User: This site on a bacterial acylphosphatase spans a helix, loops and strands, mixing charges of both signs with nonpolar patches. A nanobody has to pay for every polar group it strips of water there. These are the sequences, each numbered consecutively along its chain.

Target: MKYILKGKVFGRVQKVGFRAFTKDIADSLGIQGYVRNLEDGTVEFEAIGEKETLEMFLEKLKEGPKHAFVSDIKYNMEVFEDEDYPKSFDILY

Starting nanobody: QVQLVESGGGLVQAGGSLRLSCAASGITVSSYVMGWYRQAPGKERELVAGIKSNSDTAYYADSVKGRFTISRDNAKNTVYLQMNSLKPEDTAVYYCAARGSGGLMYAYWGQGTQVTVSS

Predicted complex (target, then binder):
């Protein structure tokens, strides 16, 4: 059963390699979706995958890459029923 | 058992400096994300500074950037908060806290140390 995890990452998370880190993790876990910087200094993401896989993804994001400091992640997870399933995980600008 | 013991608080005039210390036992400070929180009367507790496990990567709240510096001495198993150019609005109880690198909930908290900045 597929879920969608939608979240917003707070802290020192822009200009520190966070989006590339997120994509690398998503690709290694077989997760589809996107990540992008928001103008308020946060990072937004959506991730589609199995529930346990998304939980591992979230744990990795909480750690972040070397030069990032994640202070909080606000997220929601729900069942994904859409037939229009993304084929990859992409960095959006 | 895990203990975080803050020290270095006190009364200081505006513009002055204090250095807070957080001596840890039962954990290795280099293996945890360490944070300094503060709580003023009638306000929510806020994260003012954090330092990442196994690196010198640090976070500062906007209200303290450029004035406060977090650091860690692994040999002494101690985390510091250097507070410069103190303002009356910095008056609060300051708490040391520790969390795992993969979590956002702080598992261990110190008892707090009072910082009072007079005008």
């Amino acid at each position: 059963m597929k879920y969608i995890l939608k979240g917003k990452v707070f802290g020192r998370v822009q200009k520190v390699g966070f989006r590339a880190f997120t994509k690398d993790i998503a690709d290694s876990l077989g997760i589809q979706g996107y990540v992008r910087n928001l103008e308020d200094g946060t990072v937004e993401f959506e991730a589609i995958g199995e529930k346990e896989t998304l939980e591992m993804f979230l744990e990795k994001l909480k750690e972040g890459p070397k030069h990032a400091f994640v202070s909080d992640i606000k997220y929601n997870m729900e069942v994904f029923e859409d037939e229009d399933y993304p084929k990859s995980f992409d960095i959006l600008y | 058992q895990v203990q975080l013991v803050e020290s270095g608080g006190g009364l200081v005039q505006a513009g002055g400096s204090l250095r807070l210390s957080c001596a840890a036992s039962g954990i290795t400070v280099s293996s945890y994300v360490m944070g300094w929180y503060r709580q003023a009367p009638g306000k929510e507790r806020e994260l003012v500074a954090g330092i990442k496990s196994n690196s010198d990567t640090a976070y500062y709240a906007d209200s303290v950037k450029g004035r406060f510096t977090i650091s860690r001495d692994n040999a002494k198993n101690t985390v510091y908060l250097q507070m410069n150019s103190l303002k009356p609005e910095d008056t609060a109880v300051y708490y040391c806290a520790a969390r795992g690198s993969g979590g956002l909930m702080y598992a261990y908290w110190g008892q707090g140390t009072q910082v009072t900045v007079s005008s």

How do they meet?

Advisor: Every structure and outcome here is calculated, not measured. The binder's K52 and T57 in CDR2, and R99 in CDR3, hydrogen-bond to target backbone. Its V33 and Y59 rest against target F69, while its L104 lies against target K62, V70, D72 and I73.

User: Taking that as the current lead, what do binder substitutions T57N and S101A do?

Advisor: The pair is predicted to be harmless but no real help, so the start stays. T57 bonds to the backbone of target K66 and touches H67, while S101 only grazes target K62 and E63. The mutant has no reliable pose to show what replaces these contacts.

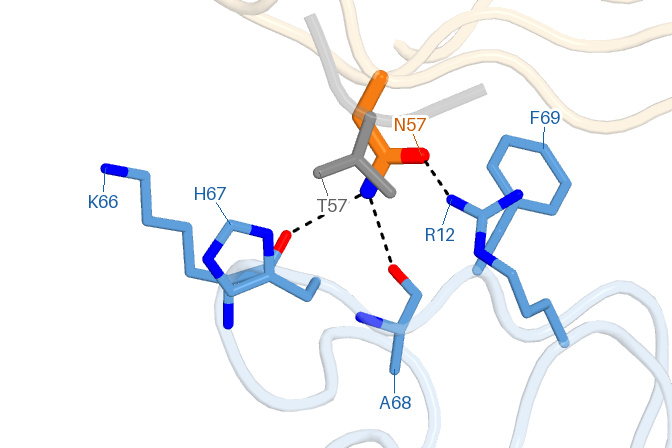
T57N near target R12, K66 and H67, with the old side chain gray, the new one orange and target residues blue. Throughout, dashed lines are the polar contacts of just the one model drawn; the text counts only contacts that most of the models share.

User: What about T57I with G102R?

Advisor: This mutant is a far better predicted binder and becomes the current lead. I57 gives up threonine's hydrogen bond but lies against target R12 and H67. In CDR3, where glycine hardly reached the helix, R102 forms a salt bridge with target E63, despite the like charge of K60 nearby.

Binder A58 gains a backbone hydrogen bond to target R12, and binder K52 trades the backbone of E63 for that of K66. Nonpolar packing and charge pairing may both contribute, but their shares cannot be separated.

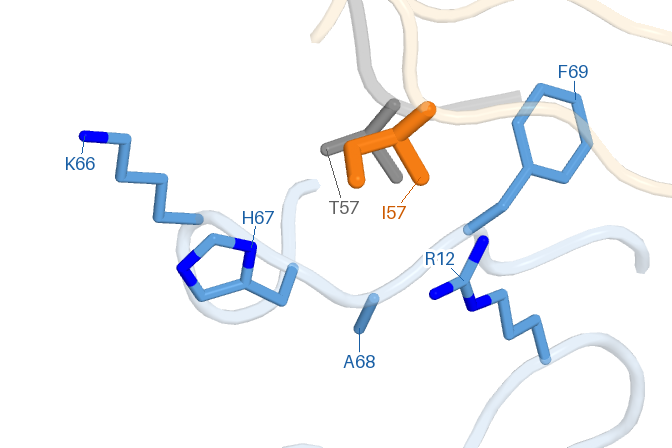
T57I beside target R12, K66 and H67.

User: How does G50R with R102H fare?

Advisor: It is strongly disfavored by the calculation. G50 in CDR2 skims target F69, so arginine may lack room there, and mostly neutral histidine is a poor partner for target E63. With no dependable pose, either could be responsible.

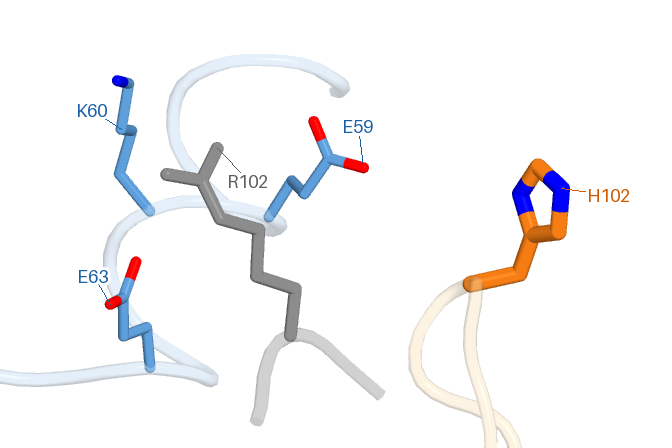
R102H overlaid on the earlier pose, near target E59, K60 and E63.

User: And Y59V with R102T?

Advisor: Together they are expected to hurt badly. Y59 covers target G11 and F69 with a broad ring that valine cannot match, and threonine lacks the charge and reach for the E63 salt bridge. Both explanations are inferences, since the mutant's placement is uncertain.

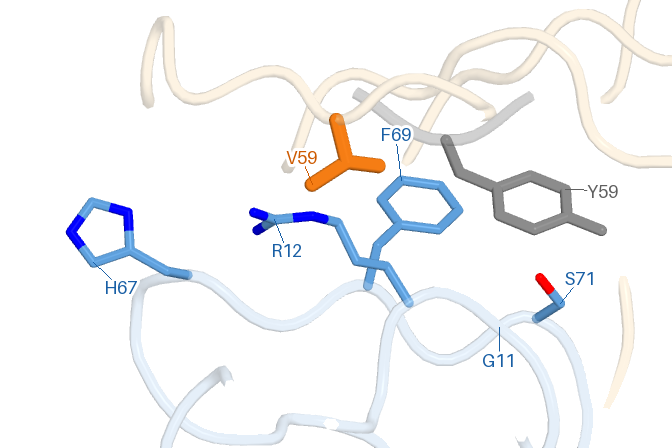
Y59V near target G11, R12 and F69.

User: Suppose Y59R comes with Y106N?

Advisor: That combination is predicted to be very harmful, and no clear pose emerges. Arginine would replace the ring on target G11 and F69 with a positive charge near R12. Y106 in CDR3 only brushes F69, but its replacement could also matter, perhaps through loop shape.

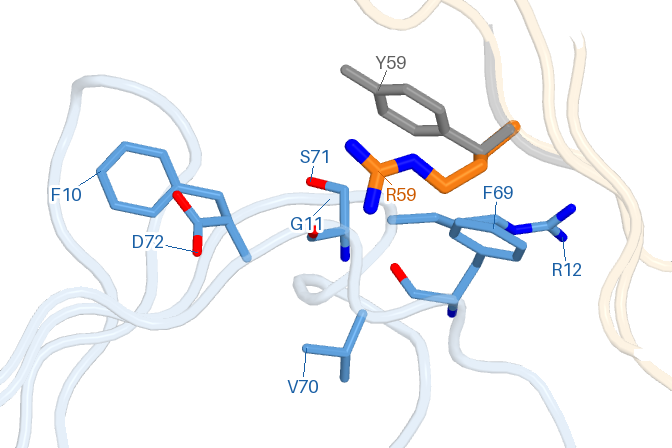
Y59R overlaid on the earlier pose, near target G11, R12 and F69.

User: What does L104V do alone?

Advisor: It makes a much poorer predicted binder. Leucine reaches target K62, V70, D72 and I73, whereas the mutant has no settled placement. Valine is shorter and branches next to the backbone, so it may fall short or distort CDR3.

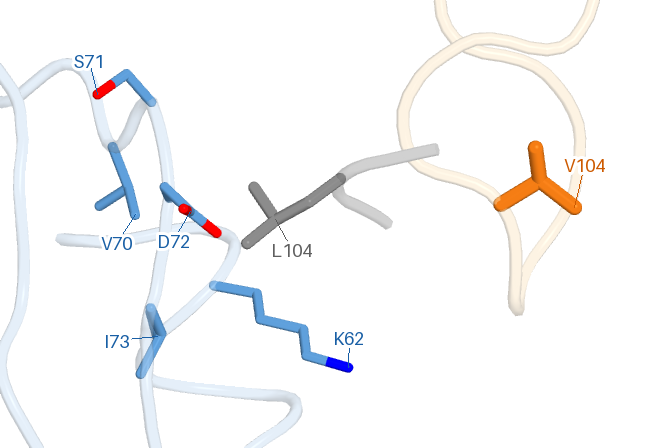
L104V overlaid on the earlier pose, near target K62, V70, D72 and I73.

User: And I57K?

Advisor: Lysine here is expected to hurt greatly. Isoleucine offers a nonpolar surface to target R12 and H67, and a positive charge beside R12 is plausibly repelled. There is no trustworthy pose to confirm this.

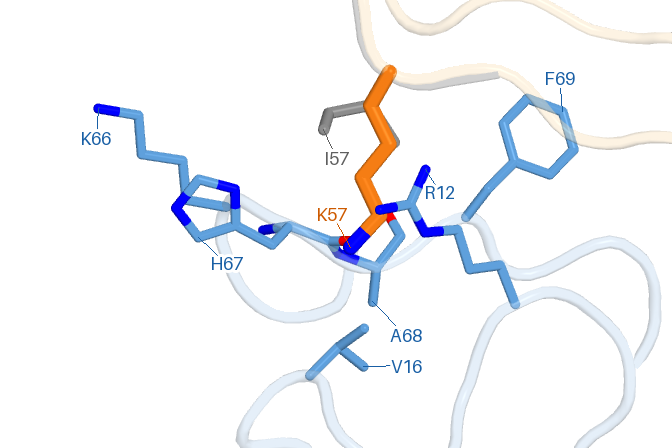
I57K overlaid on the earlier pose, near target R12, K66 and H67.

User: What happens with K52Y and R102K?

Advisor: The calculation heavily disfavors the pair and cannot place the mutant reliably. K52 bonds to the backbone of target P65, K66 and A68. Its ammonium group can donate to several carbonyls at once, which tyrosine's hydroxyl cannot. R102K also alters the partner of target E63, so the cost may be shared.

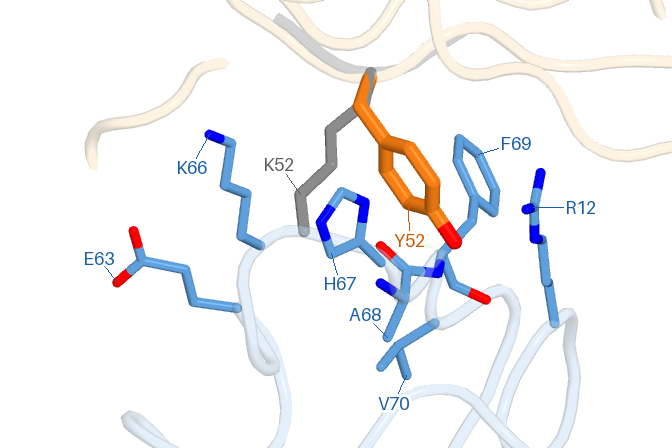
K52Y overlaid on the earlier pose, near target E63, K66 and A68.

User: How about R99M?

Advisor: R99M is predicted to be severely harmful. Arginine hydrogen-bonds to the backbone of target V70, and methionine, though also long, has no side-chain donor. Losing that anchor may be why no convincing pose remains.

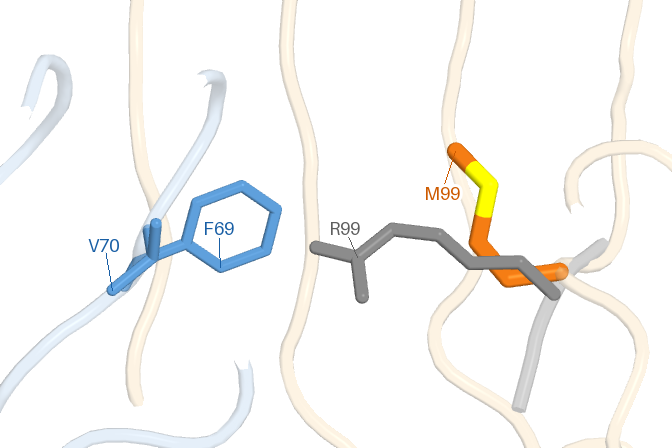
R99M overlaid on the earlier pose, near target F69 and V70.

User: What does G103A do?

Advisor: It is favored by the calculation and joins T57I and G102R in the current lead. Glycine makes no lasting contact, and alanine only grazes target K62, so direct contact explains little. Alanine may instead restrict the shapes CDR3 can take.

The surrounding interface shifts. Binder L47, in the framework, meets target S71, and binder K52 regains the E63 backbone, while binder R99 approaches the like-charged K62. Binder L104 leaves target V70 and D72 and now lies against L58 and K62. The bond from binder A58 to target R12 disappears.

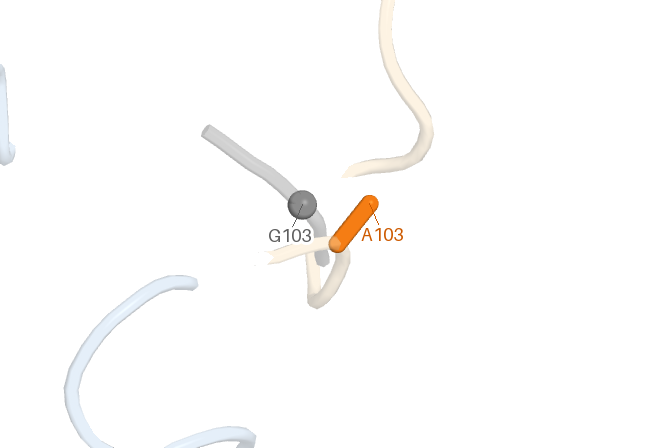
G103A, with no target residue close enough to be drawn.

User: What about R102K on its own?

Advisor: This mutant is a poorer predicted binder, so arginine stays. Lysine still lies against target E59 and E63, near K60, but the salt bridge to E63 is gone. Binder I57 also loses touch with target R12. Positive charge alone seems insufficient, and arginine's longer reach and broad guanidinium group probably suit the glutamate better.

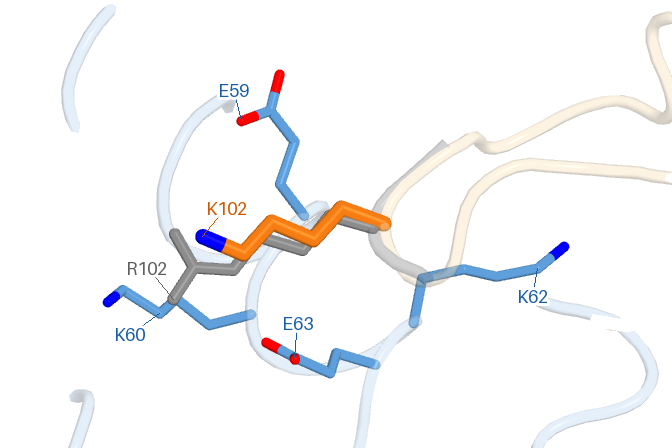
R102K beside target E59, K60 and E63.

User: And S101K with L104Q?

Advisor: The two are expected to hurt a great deal. S101 in the current lead makes a backbone-to-backbone hydrogen bond with target E63, and L104 packs against target L58 and K62 while its backbone bonds to K62. Either substitution might unsettle this stretch of CDR3, but the pose is too uncertain to say.

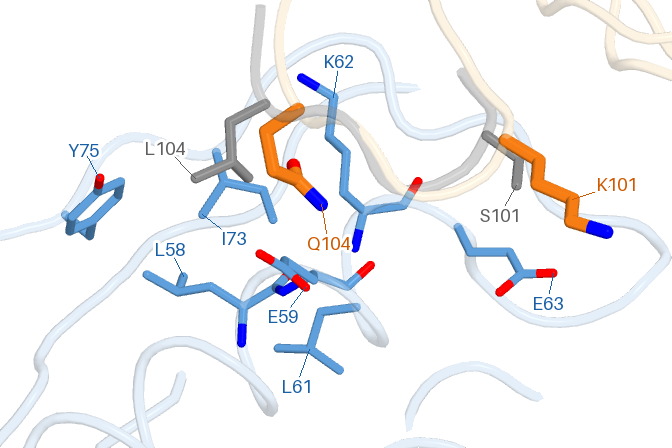
L104Q and S101K overlaid on the earlier pose, near target L58, K62 and E63.

User: What comes of R102V with A103Y?

Advisor: The result is a far poorer predicted binder with no well-defined pose. Valine cannot form the salt bridge with target E63, and tyrosine adds a large ring where alanine just reaches target K62. Lost charge pairing, crowding or both could be the cause.

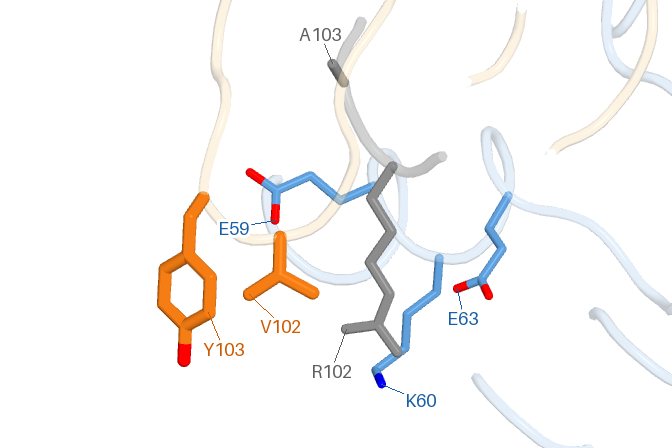
R102V and A103Y overlaid on the earlier pose, near target E59, K60 and E63.

User: What does L104Q do by itself?

Advisor: Alone, it is sharply disfavored by the calculation. A polar amide replaces the leucine against target L58 and K62, and the mutant finds no reliable pose. In this version of the loop, glutamine apparently cannot make up for the lost packing.

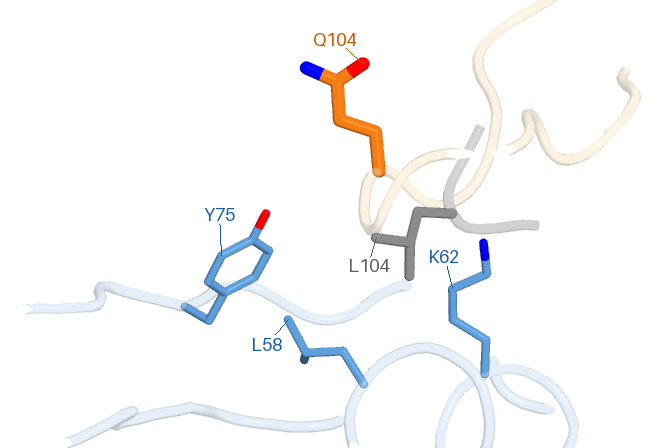
L104Q near target L58, K62 and Y75.

User: And R99Q?

Advisor: That substitution is predicted to be very harmful. R99 lies along target K62 and bonds to the V70 backbone. Glutamine removes the like charge and can still donate hydrogen bonds, yet the placement becomes uncertain. Taken with R99M, this suggests that arginine's reach and guanidinium group outweigh any repulsion.

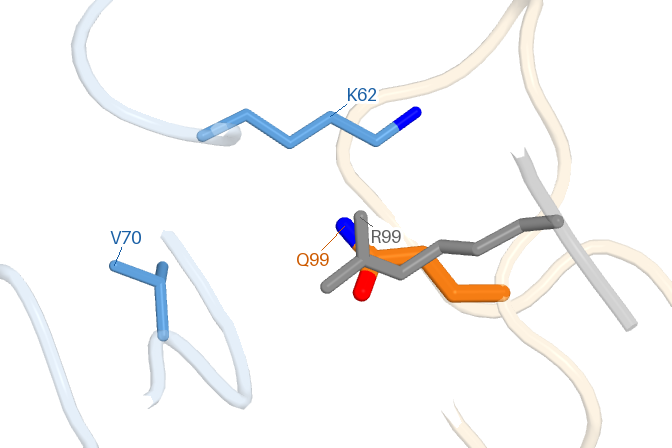
R99Q near target K62 and V70.

User: What about L104Q with M105K?

Advisor: This pair is predicted to be helpful and is carried forward. Q104 hydrogen-bonds to the backbone of target L58, while keeping leucine's packing and backbone bond with K62. Binder A58 recovers its bond to target R12, and binder I57 loses its contact there.

Since L104Q alone is strongly disfavored, M105K makes the difference in this setting. Yet neither methionine nor lysine at 105 touches the target consistently, so the contacts do not explain why. An effect on loop shape is possible, and M105K is not tested alone.

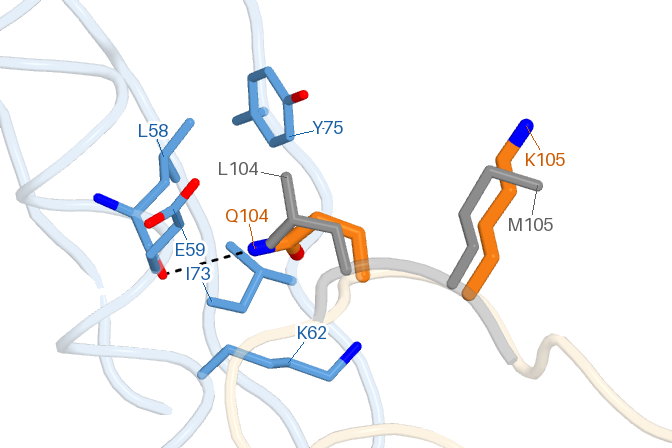
L104Q and M105K near target L58, E59 and K62.

User: Which design comes out best, and what does this target want?

Advisor: The best carries T57I, G102R, G103A, L104Q and M105K. It is a far better predicted binder than the start, with a confidently modelled interface.

Final nanobody: QVQLVESGGGLVQAGGSLRLSCAASGITVSSYVMGWYRQAPGKERELVAGIKSNSDIAYYADSVKGRFTISRDNAKNTVYLQMNSLKPEDTAVYYCAARGSRAQKYAYWGQGTQVTVSS

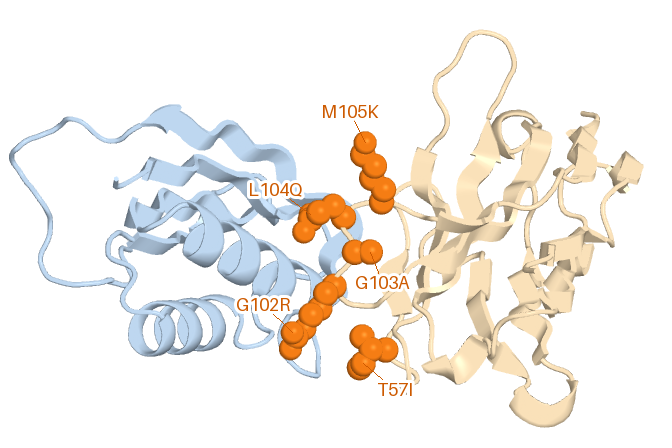
The whole final complex, with the target pale blue, the binder pale orange and the side chains that differ from the start as orange spheres.

The predictions favor long, positively charged donors facing the target's exposed backbone: binder K52 for E63, P65, K66 and A68, and binder R99 for V70. At binder position 102 they favor arginine, paired with target E63, even over lysine.

They also favor nonpolar isoleucine at binder position 57 against target H67, and retaining the Y59 ring over target G11, F69 and S71, with binder V33 and L47 adding packing. The evidence for K52 and Y59 is less direct, because their replacements always come with another substitution.

In CDR3, the calculation prefers alanine to glycine at 103, and glutamine at 104 only alongside K105. It argues against lysine at 57 near target R12, methionine or glutamine at 99, and valine or a lone glutamine at 104. Neighboring loop positions are best judged together, since one that makes no steady target contact can reverse the predicted effect of another.